Mutating a nanobody against a Fundidesulfovibrio TNase-like protein

The target was a TNase-like domain-containing protein from Fundidesulfovibrio: MKTRLAAVFLLSVVAAQAWAFSGRVSNVHDGDTITVDGTRVRLYGIDAPELAQPGGHASRDFLASLVEGRSVEVKVVDTDAYGRKVGLVRAPGADDVNAAMVKAGHAWVYRKYCQNCYAMLLAEKLARYRSLGLWDEPGKPVPPWVWRKRHGRTR

The starting nanobody, numbered sequentially along its chain, was: QVQLQESGGGLVQAGGSLRLSCAASGTISSIEAVGWYRQAPGKERELVAGIIGEDYTFYADSVKSRFTISRDNAKNTVYLQMNSLKPEDTAVYYCAAALGALSPNAYWGQGTQVTVSS

Predicted starting complex, target first:
Amino acid sequence: MKTRLAAVFLLSVVAAQAWAFSGRVSNVHDGDTITVDGTRVRLYGIDAPELAQPGGHASRDFLASLVEGRSVEVKVVDTDAYGRKVGLVRAPGADDVNAAMVKAGHAWVYRKYCQNCYAMLLAEKLARYRSLGLWDEPGKPVPPWVWRKRHGRTR
Amino acid sequence: QVQLQESGGGLVQAGGSLRLSCAASGTISSIEAVGWYRQAPGKERELVAGIIGEDYTFYADSVKSRFTISRDNAKNTVYLQMNSLKPEDTAVYYCAAALGALSPNAYWGQGTQVTVSS
């Protein structure tokens, strides 16, 4: 007889999700910040290099290749101190854009403000192993939170 | 879908050894990497060891040289050999899989308790 795994299909709608919306991406600011139908959205659980930082333009361009000009879904999990919606982004061809940035070597996992981001740590290791993006350069890439401190930036 | 089942935990004296198993079932061909995580009471879950593909392995500094991860493809099982155990290794140990596509799958087994007594 067939097992009815569909009875466990009650996906726990993650209780941390406040709400979700869909919209067209009109701007990709950097590797972790986009505008969706006039709403600024920060990608939850990651930190991409700043535009002025080495790897910043490559990170922005990779995110743009996934989302720019497309309709995306945003699961909002927070609003940050700057009024940005902080969320998980789904796009055509990329069910988890946040993790795709890490897996491609274009962002760090940012655990300090993100519960349950542990799964992306294995994805980050995979990106380092494959020498992707940020990890393709000789030397050690500077994390964006270190770079911001050295250059007097808060975000 | 991938299902992961941990086993092999228990109580052991400091300096002792344990071998954990992570048996995988389901759609295994999409697994790119397997990681072992641990979580002690009141602490965040940490990635302690992993294996990518057939034989690329990595370890957290806190367990390097004491822990060895290996894979048995015939049994679809990943092992964590833990030697020279210390009380600070006491935790619930979880395995997780990074599946294909652009997203790591955060699928976790139930965990297996490891307790290292002084």
């Amino acid at each position: 007889m067939k097992t009815r795994l569909a009875a466990v299909f009650l996906l726990s709608v993650v209780a941390a999700q406040a709400w979700a919306f869909s919209g067209r991406v009109s701007n990709v600011h950097d590797g972790d910040t986009i505008t969706v139908d006039g709403t600024r959205v920060r990608l939850y659980g990651i930190d991409a290099p700043e535009l002025a930082q080495p790897g910043g333009h490559a990170s922005r361009d990779f995110l743009a290749s996934l989302v720019e000009g497309r309709s995306v879904e945003v699961k909002v999990v927070d609003t940050d101190a700057y009024g940005r919606k902080v969320g998980l982004v789904r796009a055509p061809g990329a069910d988890d854009v946040n993790a795709a940035m890490v897996k491609a070597g274009h962002a760090w996992v940012y655990r300090k403000y993100c519960q349950n981001c542990y799964a992306m740590l294995l994805a980050e290791k995979l990106a380092r192993y494959r020498s992707l993006g940020l990890w393709d350069e000789p030397g050690k890439p500077v994390p964006p939170w270190v770079w911001r401190k050295r250059h007097g930036r808060t975000r | 879908q991938v299902q992961l089942q941990e086993s092999g935990g228990g109580l052991v004296q400091a300096g002792g050894s344990l071998r954990l198993s992570c048996a995988a079932s389901g759609t295994i061909s999409s697994i790119e990497a397997v990681g072992w995580y641990r979580q002690a009471p009141g602490k965040e879950r940490e990635l302690v060891a992993g294996i990518i593909g057939e034989d690329y392995t990595f370890y957290a500094d806190s367990v390097k040289s004491r822990f060895t991860i290996s894979r048995d493809n015939a049994k679809n099982t990943v092992y964590l050999q833990m030697n020279s155990l210390k009380p600070e290794d006491t935790a619930v140990y979880y395995c997780a899989a990074a599946l294909g596509a652009l997203s790591p799958n955060a699928y976790w087994g139930q965990g297996t308790q490891v307790t290292v007594s002084s």

Every structure and every change in binding described here was predicted, not measured.

The first candidate carried Tyr56→Ala in the binder's CDR2, and much of the predicted affinity was lost as a result. The tyrosine had rested against target Tyr129, and with alanine the binder could not be placed reliably. A methyl group probably could not replace the broad surface of an aromatic ring.

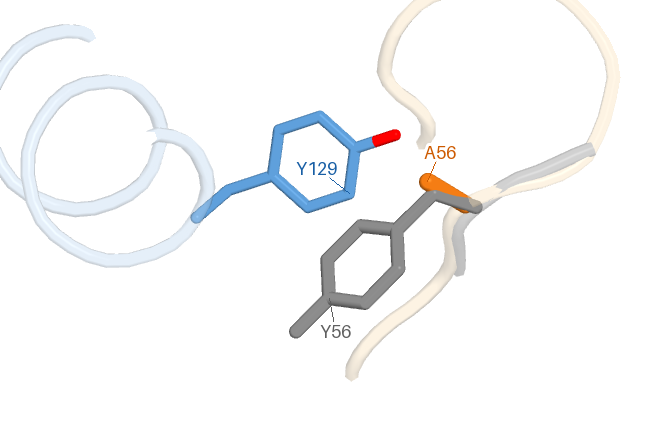
Tyr56→Ala laid onto the earlier pose beside target Tyr129, with the old side chain gray, the new one orange and the target residue blue. Dashes in these pictures mark polar contacts in a single prediction; the discussion ignores those that don't recur across predictions.

The binder with Tyr56→Ile, Leu99→Pro and Ala101→Leu was a weaker predicted hit than the incumbent, still the starting design. It gave up the ring against target Tyr129, altered CDR3 residues that had grazed target Lys103, and yielded no trustworthy pose. Losing the ring or constraining the loop with proline could have hurt, but the effects could not be separated.

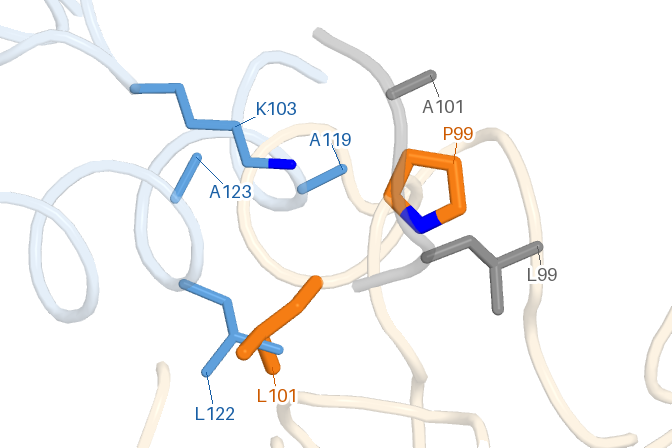
Ala101→Leu and Leu99→Pro laid onto the earlier pose, with target Lys103, Ala119, Leu122 and Ala123.

When Leu102→Val was introduced into CDR3, predicted binding tightened, and this candidate became the incumbent. The leucine had only brushed target Asp96, Ala99 and Lys103, and the valine only brushed target Ala100. Such faint contacts did not explain the gain.

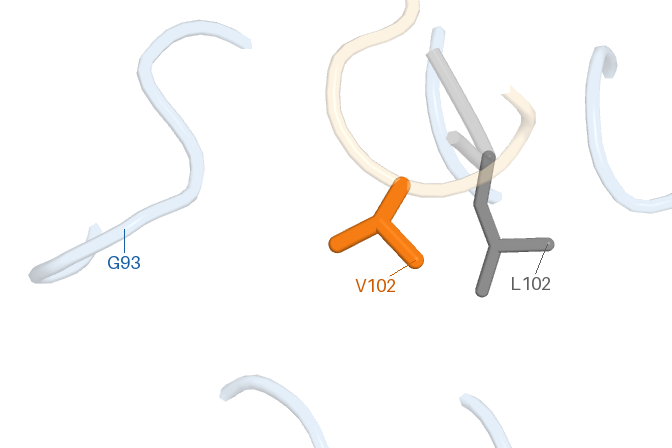
Leu102→Val near target Gly93, with the old binder laid onto the new pose.

Glu32→Trp in CDR1 left the binder's modelled hold far looser than the incumbent's. The glutamate had lain against target Leu126 and formed a salt bridge with target Arg130, whereas the mutant had no dependable placement. Tryptophan might have suited the leucine, but it added bulk and removed the charge that paired with the arginine, and either could have been costly.

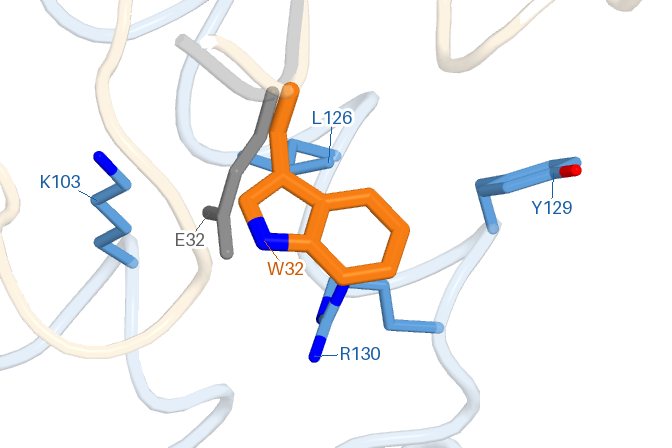
Glu32→Trp laid onto the earlier pose, with target Lys103, Leu126, Tyr129 and Arg130.

Together, Ala33→Tyr, Val102→Asn and Pro104→Trp left the nanobody a much weaker predicted binder. Binder Ala33 had sat against target Leu122 and binder Pro104 against target Ala99, while the valine had skimmed target Ala100. No convincing complex emerged. I suspected crowding, since large aromatics replaced compact residues already in contact, but no single mutation could be blamed.

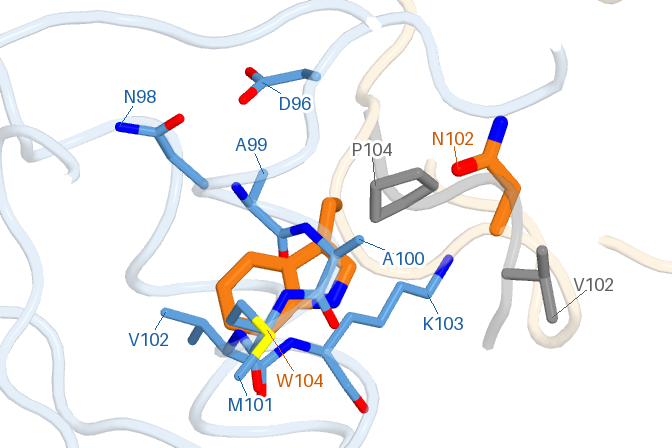
Pro104→Trp and Val102→Asn laid onto the earlier pose, with target residues including Asp96, Ala99, Ala100 and Lys103.

I'd call the next mutation, Ala96→Ile at the base of CDR3, a loser for predicted binding. The alanine had scarcely reached target Leu122, and the isoleucine packed against both that residue and target Ala119. Binder Arg45 also gained a backbone hydrogen bond with target Tyr118. However, binder Trp108 came off target Ala119, and binder Gly100 lost its backbone hydrogen bond to target Lys103. The branched side chain seemed to make its contacts at the expense of existing ones.

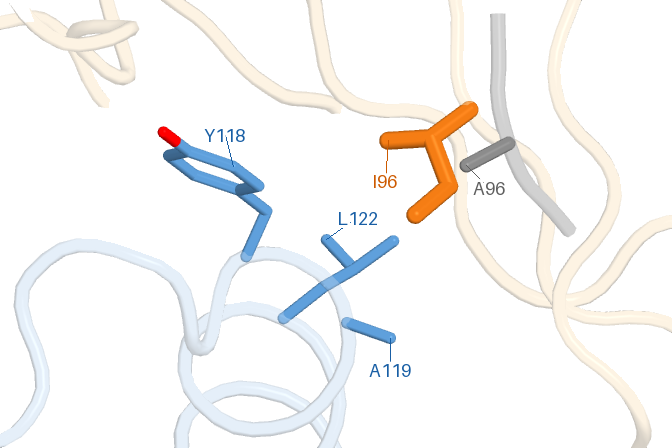
Ala96→Ile with target Tyr118, Ala119 and Leu122.

As a result of Ala98→Leu in CDR3, predicted affinity rose sharply, and the mutation joined Val102 in the incumbent. Where alanine had met only target Leu122, leucine spread across Leu122, Ala123 and Leu126 of the target helix. Binder Glu44 gained a hydrogen bond to target Tyr118, and binder Phe58 regained its packing on target Leu122. The longer aliphatic side chain probably covered hydrophobic surface that alanine had left open.

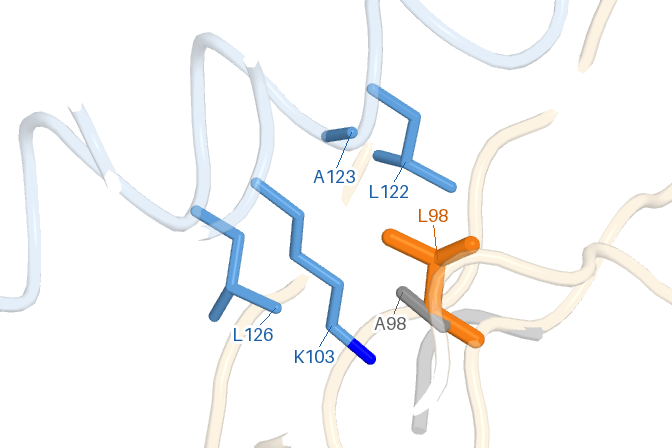
Ala98→Leu with target Lys103, Leu122, Ala123 and Leu126.

The binder with Gly100→Val was computed to be a comparable hit to the incumbent and was not kept. The glycine backbone had hydrogen-bonded to target Lys103, which the valine merely grazed. Either that bond mattered little or something offset its loss.

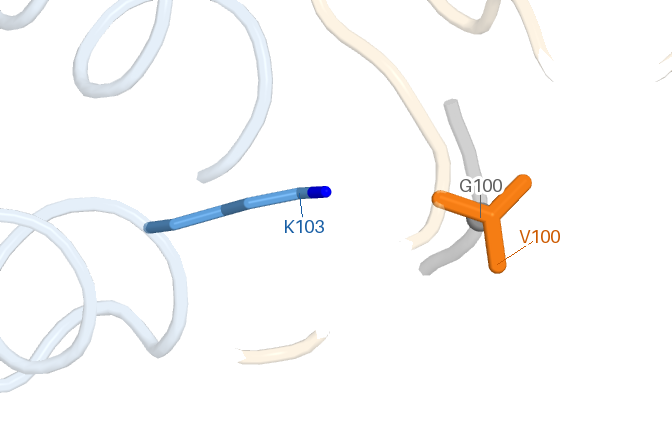
Gly100→Val with target Lys103.

With Gly100→Ala introduced instead, predicted binding again held steady, and the incumbent stayed. Alanine likewise exchanged the backbone hydrogen bond for a glancing contact with target Lys103. This position apparently did not require the flexibility of glycine.

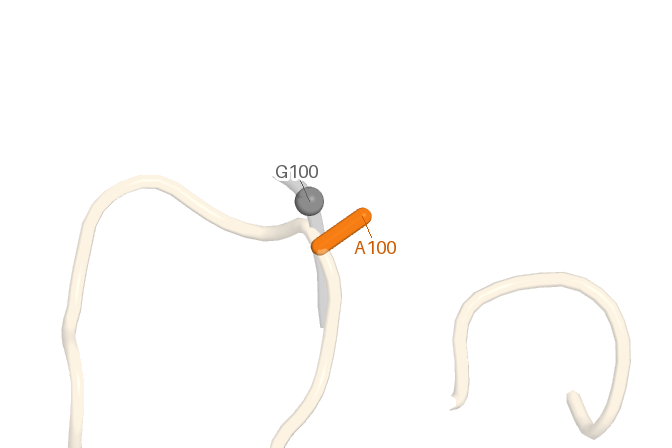
Gly100→Ala, with no target residue near enough to be drawn.

Tyr56→His, Gly100→Val and Pro104→Leu left the modelled hold tighter, and all three passed into the incumbent. Histidine kept a ring against target Tyr129, and the valine again only grazed target Lys103. The proline had contacted target Ala99 and Ala100, whereas the leucine spanned target Ala99 and Ala119, on separate helices. Binder Ala101 gained a backbone hydrogen bond to target Lys103, and binder Ser103 settled against target Asp96. The valine alone had been neutral, which pointed to the histidine, the leucine or the combination, without deciding among them.

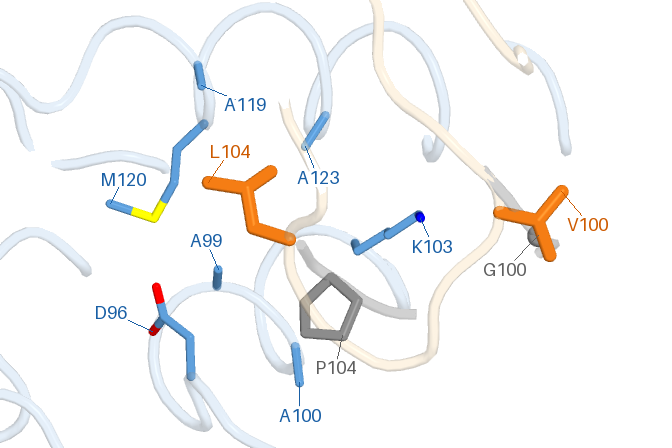
Pro104→Leu and Gly100→Val with target residues including Asp96, Ala99, Lys103 and Ala119.

Val102→Ala left the nanobody a weaker binder in the prediction. The valine had lightly touched target Gly93, Ala94, Ala100 and Lys103, while alanine made no lasting contact. Although binder Arg45 gained a backbone hydrogen bond with target Tyr118, binder Ala101 lost its bond to target Lys103, and binder Ser103 and Leu104 came off target Asp96 and Ala119, respectively. Valine had now outperformed both leucine and alanine, perhaps because its β-branched shape helped position the surrounding loop.

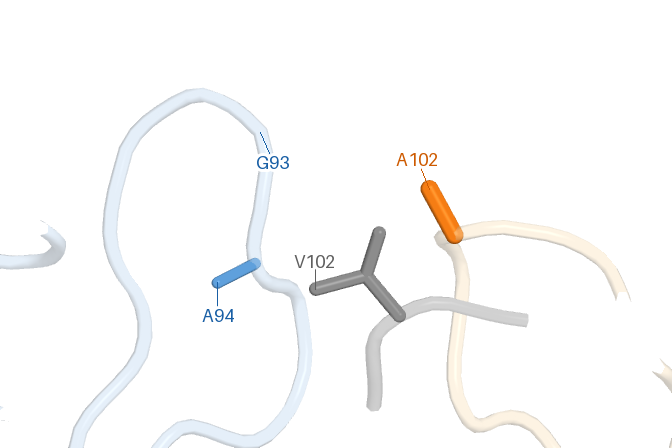
Val102→Ala with target Gly93 and Ala94.

I'd count Ala33→Val as a loss for predicted binding. Valine kept the contact with target Leu122 and added target Leu126, and binder Tyr37 also reached Leu122. In exchange, binder Phe58 left that leucine, binder Ala101 lost its bond to target Lys103, and binder Ser103 left target Asp96. Even modest extra bulk here appeared to disturb the fit elsewhere.

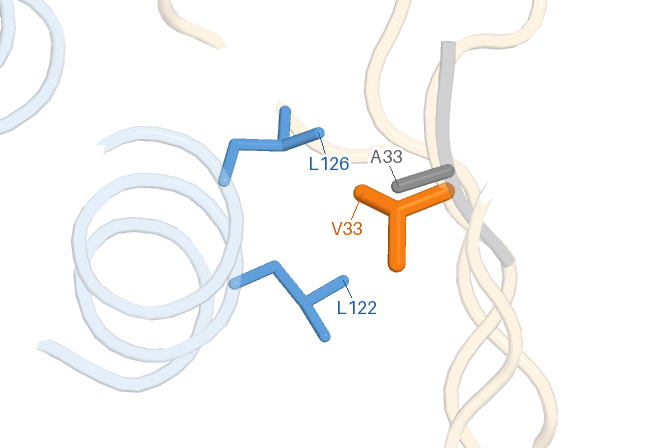
Ala33→Val with target Leu122 and Leu126.

As a result of Ala33→Val, Ser103→Thr and Asn105→Ser, computed affinity fell. Binder Ser103 had packed against target Asp96 and made a backbone hydrogen bond to target Lys103, but threonine only brushed target Asp95. Binder residue 105 had no stable contact in either form. Val33 stayed on target Leu122, where binder Tyr37 again replaced Phe58. Binder Ala106 replaced Leu104 on target Ala119, and binder Ala101 lost its hydrogen bond. Since the valine had been unfavorable alone, the other mutations' share was unclear.

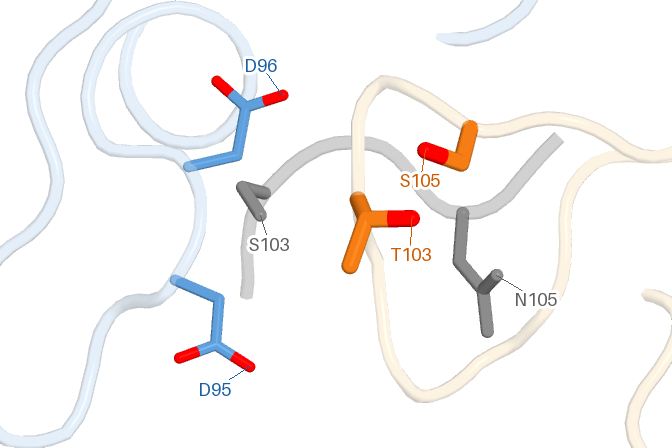
Ser103→Thr and Asn105→Ser with target Asp95 and Asp96, the old binder laid onto the new pose.

The binder with Glu32→Asp, Ala33→Val and Ala106→Leu was a comparable predicted hit and did not displace the incumbent. Glu32 had by now formed salt bridges with target Lys103 and Arg130, and aspartate kept the Arg130 bridge along with the packing on target Leu126. Val33 met target Leu122 and Leu126, and Leu106 lay against target Tyr118 and Ala119, where alanine had hardly reached Ala119.

The pose also shifted. Binder Tyr37, Arg45 and Val100 gained interactions with target Leu122, Tyr118 and Lys103, respectively, while binder Leu99 and Ala101 lost their backbone bonds to that lysine and binder Ser103 left target Asp96. The gains and losses may simply have cancelled.

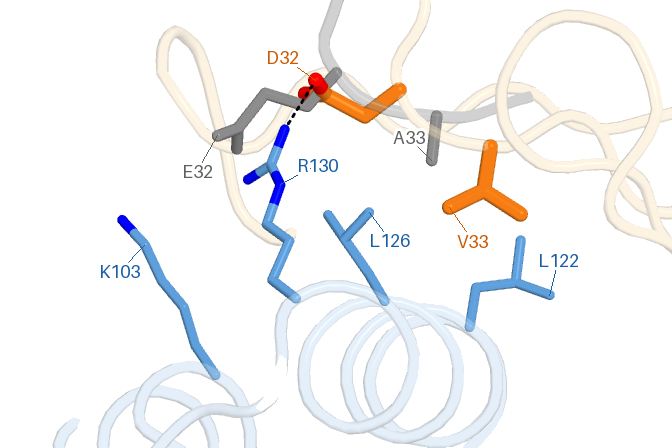
Glu32→Asp and Ala33→Val with target Lys103, Leu122, Leu126 and Arg130.

When Glu32→Pro, Val100→Ile and Ser103→Tyr were introduced, predicted binding loosened. Proline made no salt bridges and only skimmed target Leu126, although the isoleucine reached target Arg130 through packing and a backbone hydrogen bond. Tyrosine traded the serine's interactions for faint contacts with target Gly93, Ala94, Asp95 and Ala100. Binder Ala33 and Leu98 picked up target Leu126, and binder Val102 met target Ala104, but binder Leu104 left target Ala99 and Ala119. The missing acid was a plausible cause, though not an isolated one.

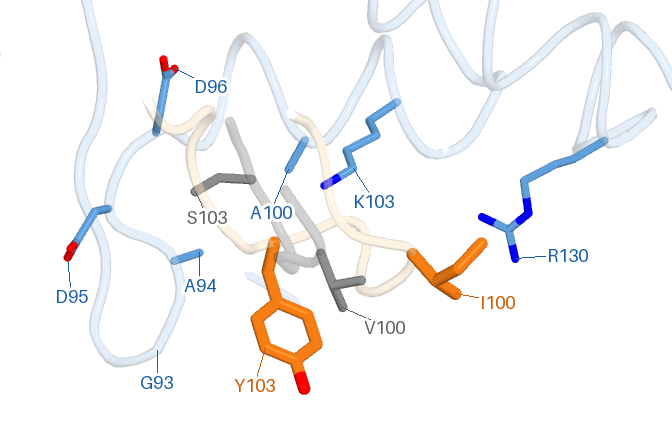
Ser103→Tyr and Val100→Ile with target residues including Gly93, Asp95, Asp96, Lys103 and Arg130.

Ala101→Gly left the modelled hold about as it was, and the incumbent kept its alanine. The hydrogen bond to target Lys103 survived, as was reasonable for one made by the backbone. Binder Ser103 swapped its packing on target Asp96 for a hydrogen bond to the backbone of target Asp95, and binder Leu104 gained a backbone bond to target Lys103. The methyl group seemed dispensable.

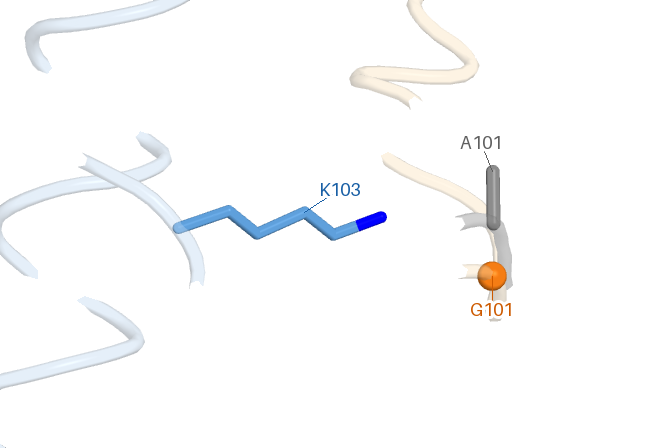
Ala101→Gly with target Lys103.

Ala106→Leu on its own left the nanobody a weaker predicted binder. Leucine again turned a marginal contact with target Ala119 into packing on target Tyr118 and Ala119. But binder Leu104 and Trp108 both lost that alanine, and binder Ser103 lost target Asp96. The leucine probably competed for surface its neighbors already covered, a cost that may have been offset in the earlier, shifted combination.

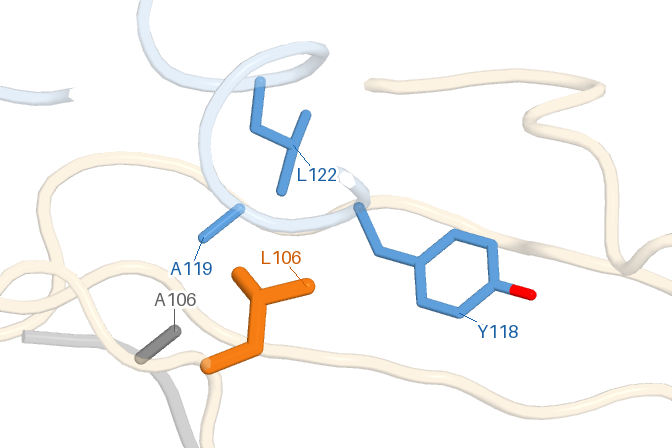
Ala106→Leu with target Tyr118, Ala119 and Leu122.

The best design overall carried Tyr56→His, Ala98→Leu, Gly100→Val, Leu102→Val and Pro104→Leu. It had a confidently modelled interface and was predicted to bind far better than the start. Its sequence was: QVQLQESGGGLVQAGGSLRLSCAASGTISSIEAVGWYRQAPGKERELVAGIIGEDHTFYADSVKSRFTISRDNAKNTVYLQMNSLKPEDTAVYYCAALLVAVSLNAYWGQGTQVTVSS

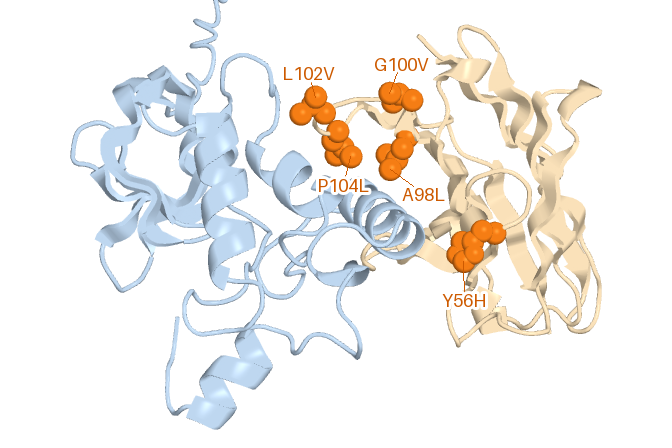
The whole final complex, with the target pale blue, the binder pale orange and the side chains that differ from the start as orange spheres.

Taken together, the predictions favored hydrophobic coverage of the target helix running from Tyr118 to Arg130. The binder's framework residues Tyr37, Arg45 and Trp108 gathered around target Tyr118, and its Leu47 met target Leu121. Binder Ala33, Ile52, Phe58 and Leu98 covered the face from target Leu122 to Tyr129, with leucine at 98 giving the clearest single gain. At the far end, the predictions favored a ring at binder position 56 against target Tyr129 and an acid at binder position 32 opposite target Arg130.

In CDR3, they favored a loop that offered the backbone of residues 99, 101 and 103 to target Lys103, with valine at binder position 102. Binder Ser103 on target Asp96 and binder Leu104 across target Ala99 and Ala119 belonged to that arrangement, though neither was tested alone, and binder positions 100 and 101 tolerated small substitutions. The changes to avoid were stripping the ring from 56, removing the charge from 32, and enlarging the binder's alanines at 33, 96 or 106 individually, where new contacts came with the loss of established ones and weaker predicted binding.